Interviewer: The target is a MoaF-like domain-containing protein: MTAALPGFAGRTYLFEVDNGAAFRNSYSADGTRLRWEGLGESAGQYEDVPLHTAAIAPGIWFISWTERSGITVSHVMDLNSLTVKVFWTWEGETGRVGELHTGTLTPA

The starting minibinder is: NEVAERIKESDPEKRARVRERMRALIARDVRRGASEESKRELRRELNDLLIRNFGVEEEVFAGMSLSEMHAEVERLFQ

The predicted pose of the binder on its target:
Amino acid sequence: MTAALPGFAGRTYLFEVDNGAAFRNSYSADGTRLRWEGLGESAGQYEDVPLHTAAIAPGIWFISWTERSGITVSHVMDLNSLTVKVFWTWEGETGRVGELHTGTLTPA
Amino acid sequence: NEVAERIKESDPEKRARVRERMRALIARDVRRGASEESKRELRRELNDLLIRNFGVEEEVFAGMSLSEMHAEVERLFQ
């Protein structure tokens, strides 16, 4: 027996962040990978990454990945309300820096 | 051009480190959105890296969009 696939598996979403950033996020059929693609000013930026995931509650997922640049991204994705809390980090001049944001998902 | 030649003439290890740092700043800004304030900060940060590491005095990234800055970094570090 295999575990049920997460609700985001095989789906593509428009992900819009409260700071104006926007992405097209395409999750692989088995839910183990994400291809994100920047939109608008970020057109042309993309990466396909393996995911680290954990179920939190029905329809709510913890999702994390690392990027080639050293950025890390963590989502609490709520498929019941189509919302995300996102925390991302990068290396700043005096140490690691992080930002917390909220965003919305629209099925594409 | 003169900026690209100065970069090409520099120590290869330094060139690689700075290229990766500039790529990381651009990647960060993909997440931070496209506000005019955010773009101005990125342009300044990228130019500061050229100043500090290669002695560049030119305004290299003035007025550029995020995608233009990415393309310019890749051109300069070819």

All structures and outcomes here are computed predictions, with no experiment to confirm them.

How does the binder mutation A24V fare?

Designer: The calculation strongly favors it, and it becomes the baseline. In the binder's second helix, Ala24 only grazes the target's Ser69, while valine also brushes its Ile71 and Glu91. Nearby, binder Ala27 settles against target Ile71. The larger nonpolar side chain may seat the helix better, though its own contacts are light for so large an effect.

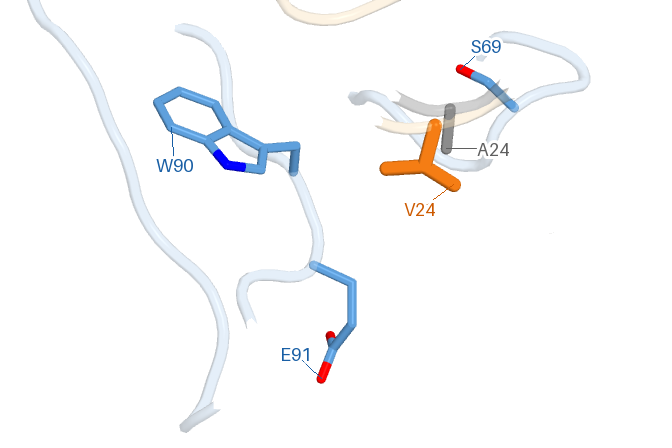
A24V is shown with the old side chain in gray, the new one in orange, and target Ser69, Trp90 and Glu91 in blue. Dashes in these pictures mark polar contacts in a single prediction; the text follows the consensus of the predictions, so the two can differ.

Interviewer: What about S35T with L66E?

Designer: That mutant is disfavored, so the baseline stays. In a binder loop, Thr35 lightly meets target Asn19, where serine has no lasting partner. In the fourth helix, Leu66 rests against target Gln45, whereas glutamate hydrogen-bonds to target Ser42. Binder Ser67 also loses its hydrogen bond to the backbone of target Ala43, so the new contacts may not repay the old.

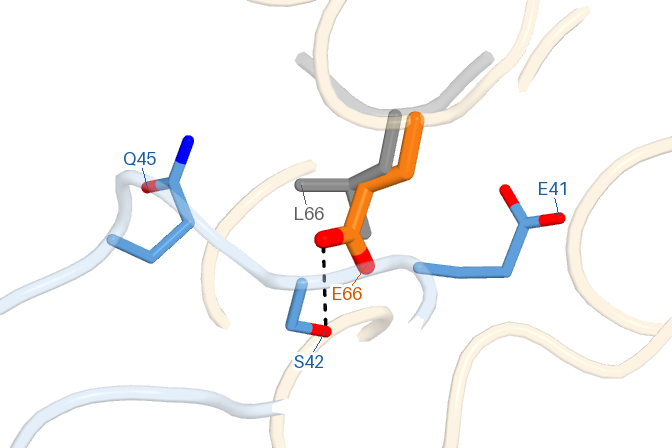
L66E is shown with target Glu41, Ser42 and Gln45.

Interviewer: And L66E alone?

Designer: It is strongly disfavored and is dropped. Glutamate again trades contact with target Gln45 for a hydrogen bond to Ser42. Elsewhere, binder Ala27 leaves target Ile71, binder Arg31 leaves target Phe23, and binder Arg32 loses its salt bridge to target Glu99. The mutation seems to disturb how the second helix sits.

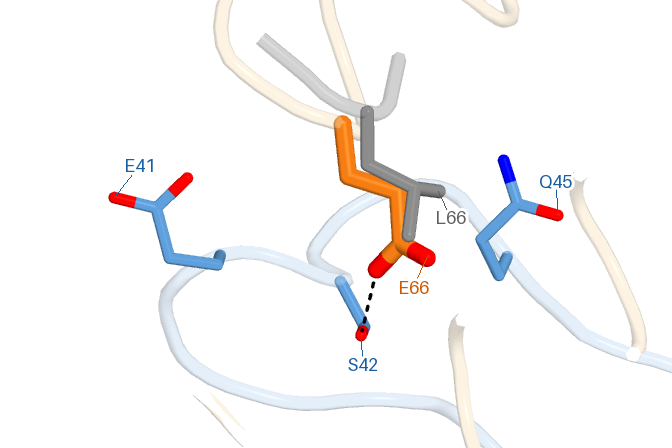
L66E appears beside target Glu41, Ser42 and Gln45.

Interviewer: What happens with E20R, S35T and L66E together?

Designer: The calculation favors them, and all three join the baseline. Where leucine simply leans on target Gln45, Glu66 now lies against and hydrogen-bonds to both Ser42 and Gln45. Binder Thr35 grazes target Glu41, while binder Val24 and Arg28 gain contact with target Trp90 and Trp88, respectively. Only E20R separates this mutant from the disfavored pair, so it matters in this setting. Yet neither residue at position 20, in the second helix, consistently reaches the target, and the contacts do not explain how it helps.

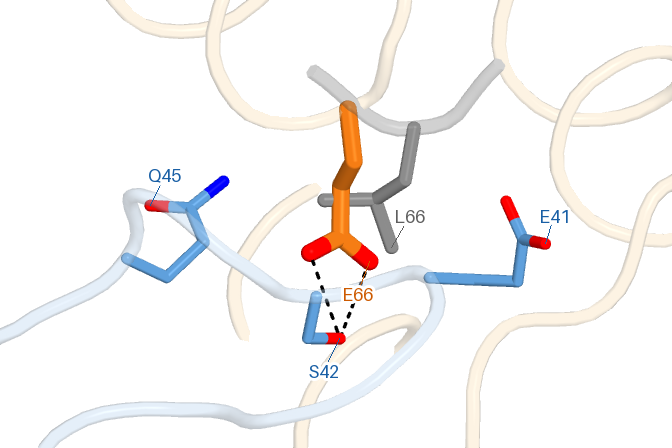
L66E is drawn with Glu41, Ser42 and Gln45 of the target.

Interviewer: What does R28S do?

Designer: It is strongly disfavored, leaving the baseline unchanged. Arg28, in the binder's second helix, lies against target Trp88 and Trp90. Arginine's long chain and flat, positive tip suit aromatic rings, and serine is probably too short to substitute. The mutant cannot be placed reliably on the target, so its contacts are unknown.

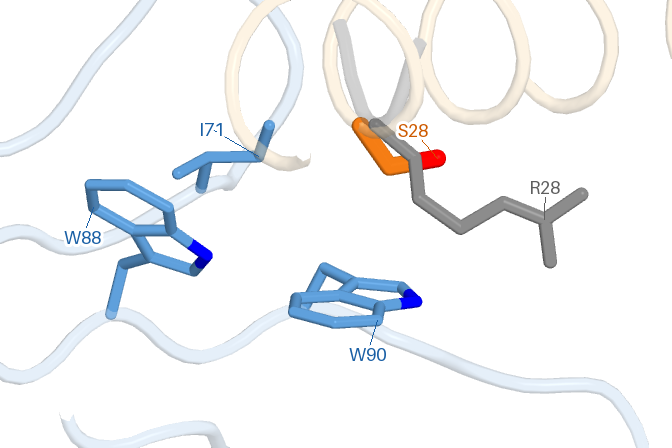
R28S is shown with target Ile71, Trp88 and Trp90.

Interviewer: How about E9Q?

Designer: The calculation is essentially indifferent, and Glu9 stays. This position in the binder's first helix has no persistent target contact with either side chain, which may be why removing its charge matters little.

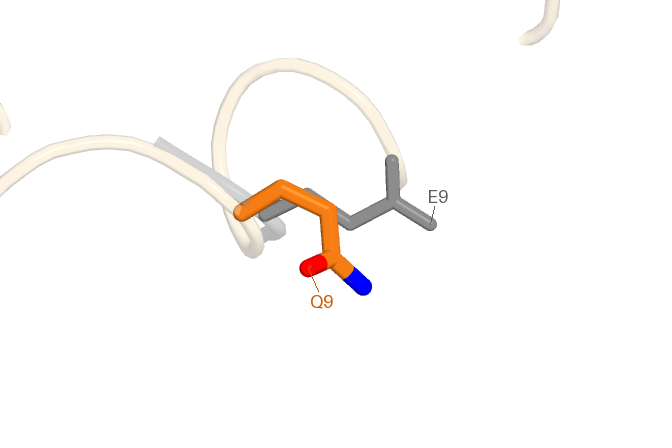
E9Q is shown with no target residue near enough to draw.

Interviewer: What comes of combining R31K, R32Y and E66S?

Designer: The combination is strongly disfavored and is set aside. In the baseline's second helix, Arg31 contacts the target's Phe23, Val73 and Trp88, forms a salt bridge with its Glu67, and has a backbone hydrogen bond with its Asn19. Binder Arg32 rests on target Trp88 and pairs with Glu99. Both arginines seem suited to this mix of rings and acids. The mutant replaces them along with Glu66, the partner of target Ser42 and Gln45, and yields no trustworthy arrangement. No single mutation can take the blame.

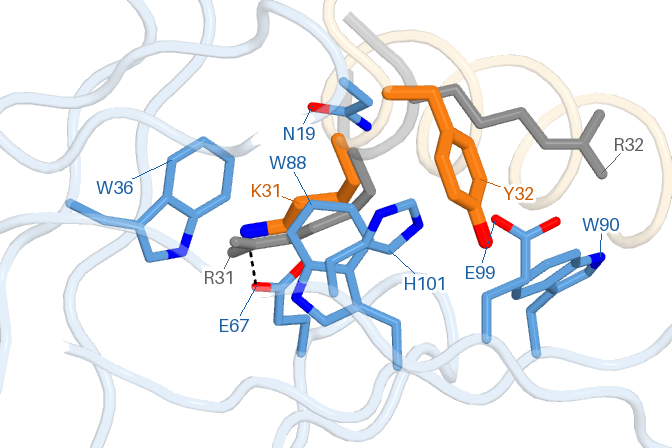
R31K and R32Y are shown with target residues including Asn19, Glu67, Trp88 and Glu99.

Interviewer: And R32Y with K39A?

Designer: The calculation strongly disfavors this pair too, and neither is kept. It removes the salt bridges from binder Arg32 to target Glu99 and from Lys39, in the binder's third helix, to target Glu41. Lost charge pairing could contribute, but the mutant's placement is too uncertain to describe new contacts.

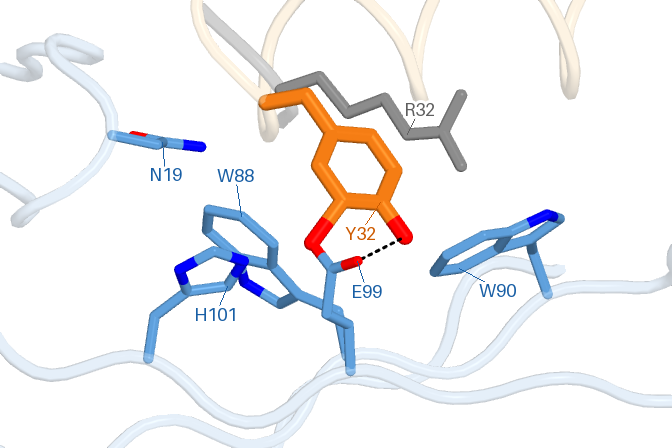
R32Y appears with target residues including Trp88, Trp90 and Glu99.

Interviewer: What about R31G by itself?

Designer: It is strongly disfavored, so Arg31 remains. Glycine has no side chain to lie against target Phe23, Val73 and Trp88 or to pair with Glu67, and it can also loosen a helix. No dependable complex emerges. This single mutation shows that the prediction is very sensitive to position 31.

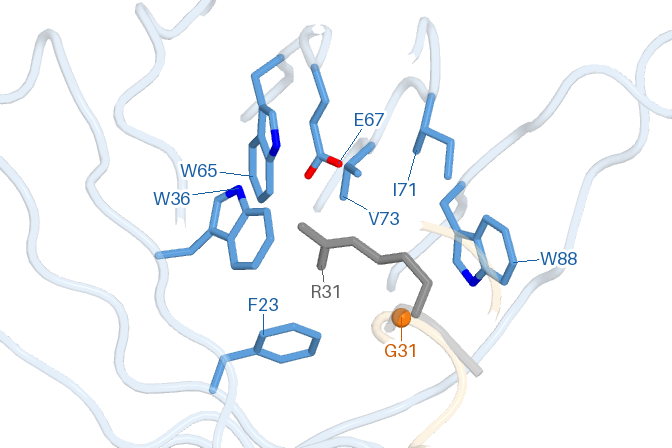
R31G is laid onto the earlier design's pose, with target residues including Phe23, Glu67, Val73 and Trp88.

Interviewer: How does R32L compare with the baseline?

Designer: The calculation strongly disfavors it, and Arg32 stays. Leucine finds target Trp90 but gives up arginine's contact with Trp88 and salt bridge to Glu99. Binder Arg28 also leaves target Trp88, binder Arg31 leaves target Val73, and binder Glu66 loses a hydrogen bond to target Gln45. Nonpolar contact alone appears insufficient here.

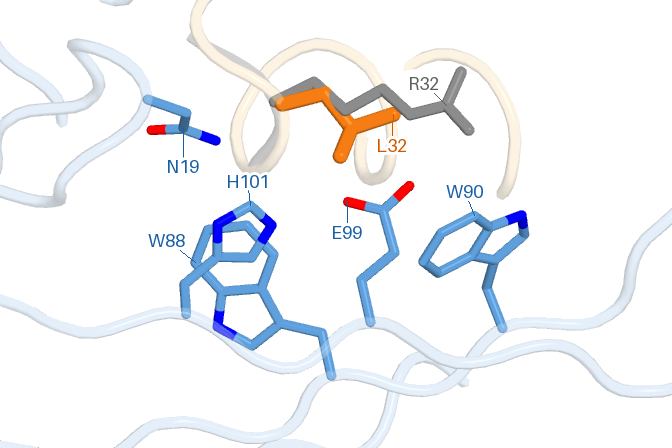
R32L is drawn with target residues including Trp88, Trp90 and Glu99.

Interviewer: What is the result for R23E with K39L?

Designer: This mutant is favored and becomes the baseline. Arg23, in the binder's second helix, lies against target Arg68 and Ser69, while glutamate only skims Ser69. Removing a positive charge beside Arg68 may ease repulsion. Binder Leu39 just brushes target Glu41, so lysine's salt bridge is dispensable in this combination. Which mutation brings the gain is unresolved.

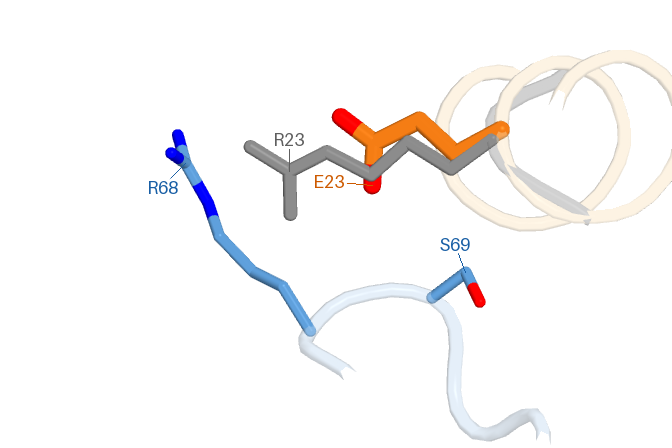
R23E is shown beside target Arg68 and Ser69.

Interviewer: What about R32Y, A34S and E66D?

Designer: Together they are strongly disfavored, and none carries forward. Binder Tyr32 meets target Trp90 instead of Trp88, and a hydrogen bond replaces the salt bridge to Glu99. In the binder's loop, Ser34 keeps alanine's contact with target Glu41 and adds a hydrogen bond to Ser42. Binder Asp66 loses the hydrogen bonds to target Ser42 and Gln45, perhaps because it is shorter than glutamate. Binder Val30 and Arg31 also part from target Trp36 and Phe23, respectively. The new polar contacts apparently cannot offset these losses.

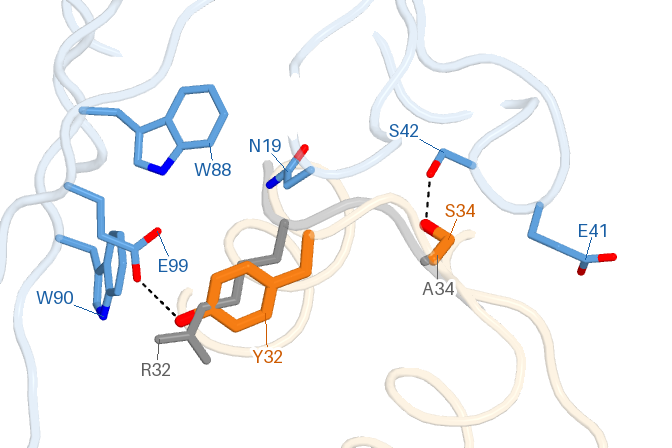
R32Y and A34S are shown with target residues including Glu41, Ser42, Trp90 and Glu99.

Interviewer: And R28D, R32F and E74L?

Designer: The calculation strongly disfavors the set, so the baseline holds. Both binder arginines lie on target Trp88 in the baseline, while Glu74, in the fourth helix, scarcely reaches target Arg68. The mutant has no reliable docking position. The earlier single mutations make the lost arginines plausible causes, but the effect of E74L cannot be separated.

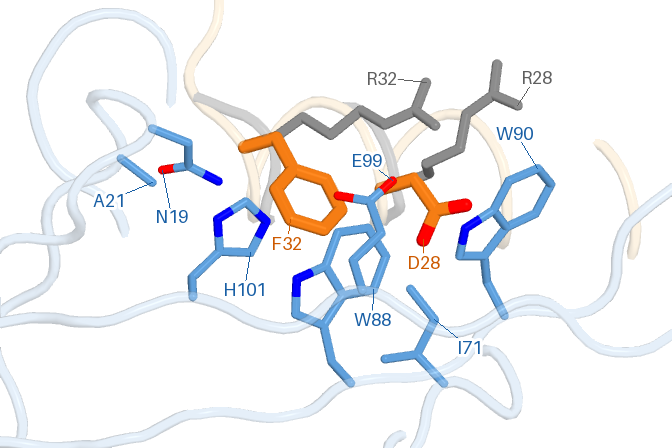
R32F and R28D are laid onto the earlier design's pose, with target residues including Trp88, Trp90 and Glu99.

Interviewer: What does A27R do?

Designer: It comes out about level and is not adopted. Binder Ala27 sits against target Ile71. Arginine instead reaches the target's Trp36 and Ser69, hydrogen-bonds to its Gln45 and Tyr46 backbone, and forms a salt bridge with its Glu47. However, it approaches the target's positive Arg68, and binder Glu66 loses a hydrogen bond to target Gln45. Gains and costs may cancel.

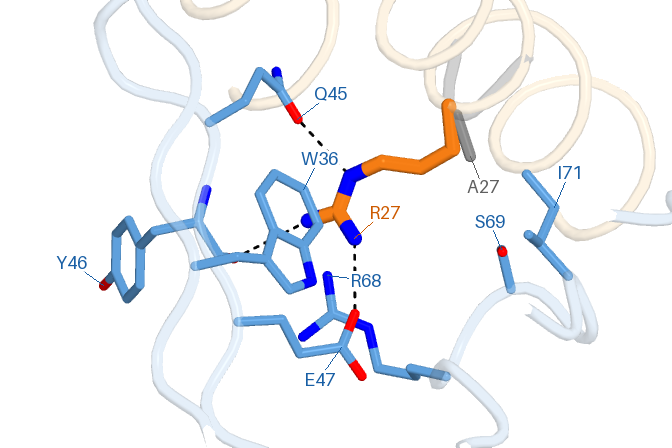
A27R appears with target residues including Trp36, Gln45, Glu47 and Arg68.

Interviewer: How do E23R, V24A and E66L fare together?

Designer: They are strongly disfavored and are discarded. Each restores a starting residue of the binder. Arg23 lacks glutamate's light touch on target Ser69, Ala24 lacks valine's contact with target Trp90, and Leu66 rests on target Gln45 without the hydrogen bonds. Binder Arg28 and Arg32 both leave target Trp88, suggesting that the mutated positions together help seat the central arginines.

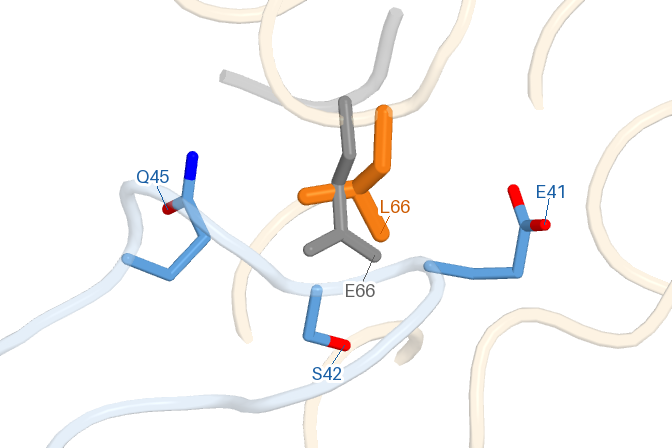
E66L is shown with target Glu41, Ser42 and Gln45.

Interviewer: And A27M?

Designer: The calculation shows no clear preference, so Ala27 stays. Methionine contacts target Trp36 and Ser69 in place of Ile71, while binder His70 no longer presses against target Gln45. As with arginine, a longer side chain seems to fit here without a net benefit.

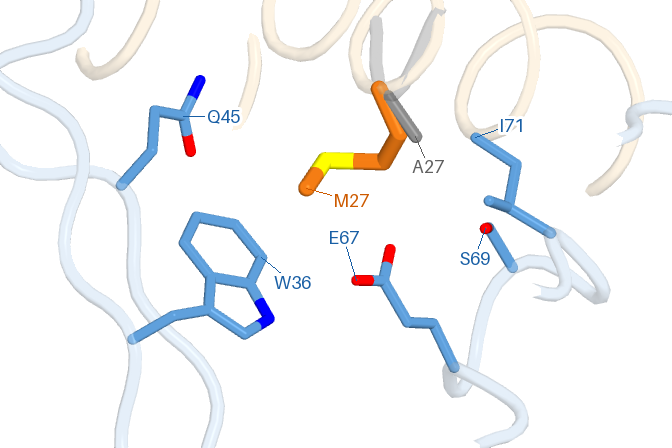
A27M is drawn with target residues including Trp36, Ser69 and Ile71.

Interviewer: Which design is best overall?

Designer: The one carrying E20R, R23E, A24V, S35T, K39L and L66E. It is strongly favored over the start, and its interface is predicted with confidence. Its sequence is: NEVAERIKESDPEKRARVRRRMEVLIARDVRRGATEESLRELRRELNDLLIRNFGVEEEVFAGMSESEMHAEVERLFQ

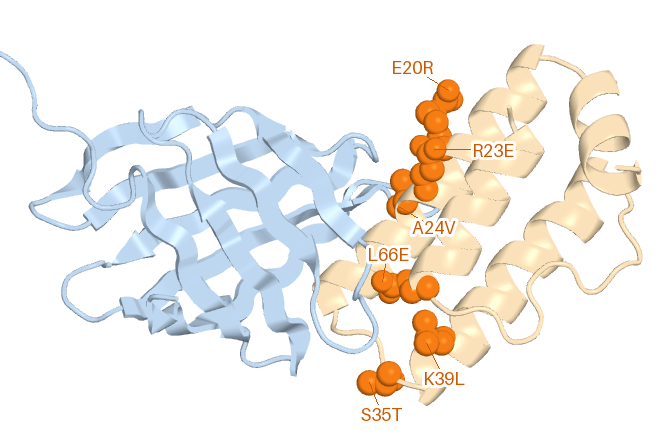
The whole final complex shows the target in pale blue and the binder in pale orange, with side chains that differ from the start as orange spheres.

Interviewer: What does this target want from a binder?

Designer: The predictions favor a helix presenting arginines at 28, 31 and 32 to the aromatic surface around target Trp88, with the latter two pairing with target Glu67 and Glu99. Small nonpolar residues accompany them. Valine is preferred to alanine at 24, beside target Trp90, and binder Val30, never varied, lies against target Phe23 and Trp36. Position 27 tolerates longer side chains, but alanine suffices.

On the fourth helix, the favored design uses Glu66 to hydrogen-bond with target Ser42 and Gln45. That choice depends on context: it is disfavored alone and favored alongside Arg20 and Thr35. Glu23 and Leu39 are favored as a pair, possibly in part by keeping positive charge away from target Arg68. Above all, the predictions argue against replacing the central arginines with short or purely nonpolar side chains, and against assuming that extra contacts make a better design.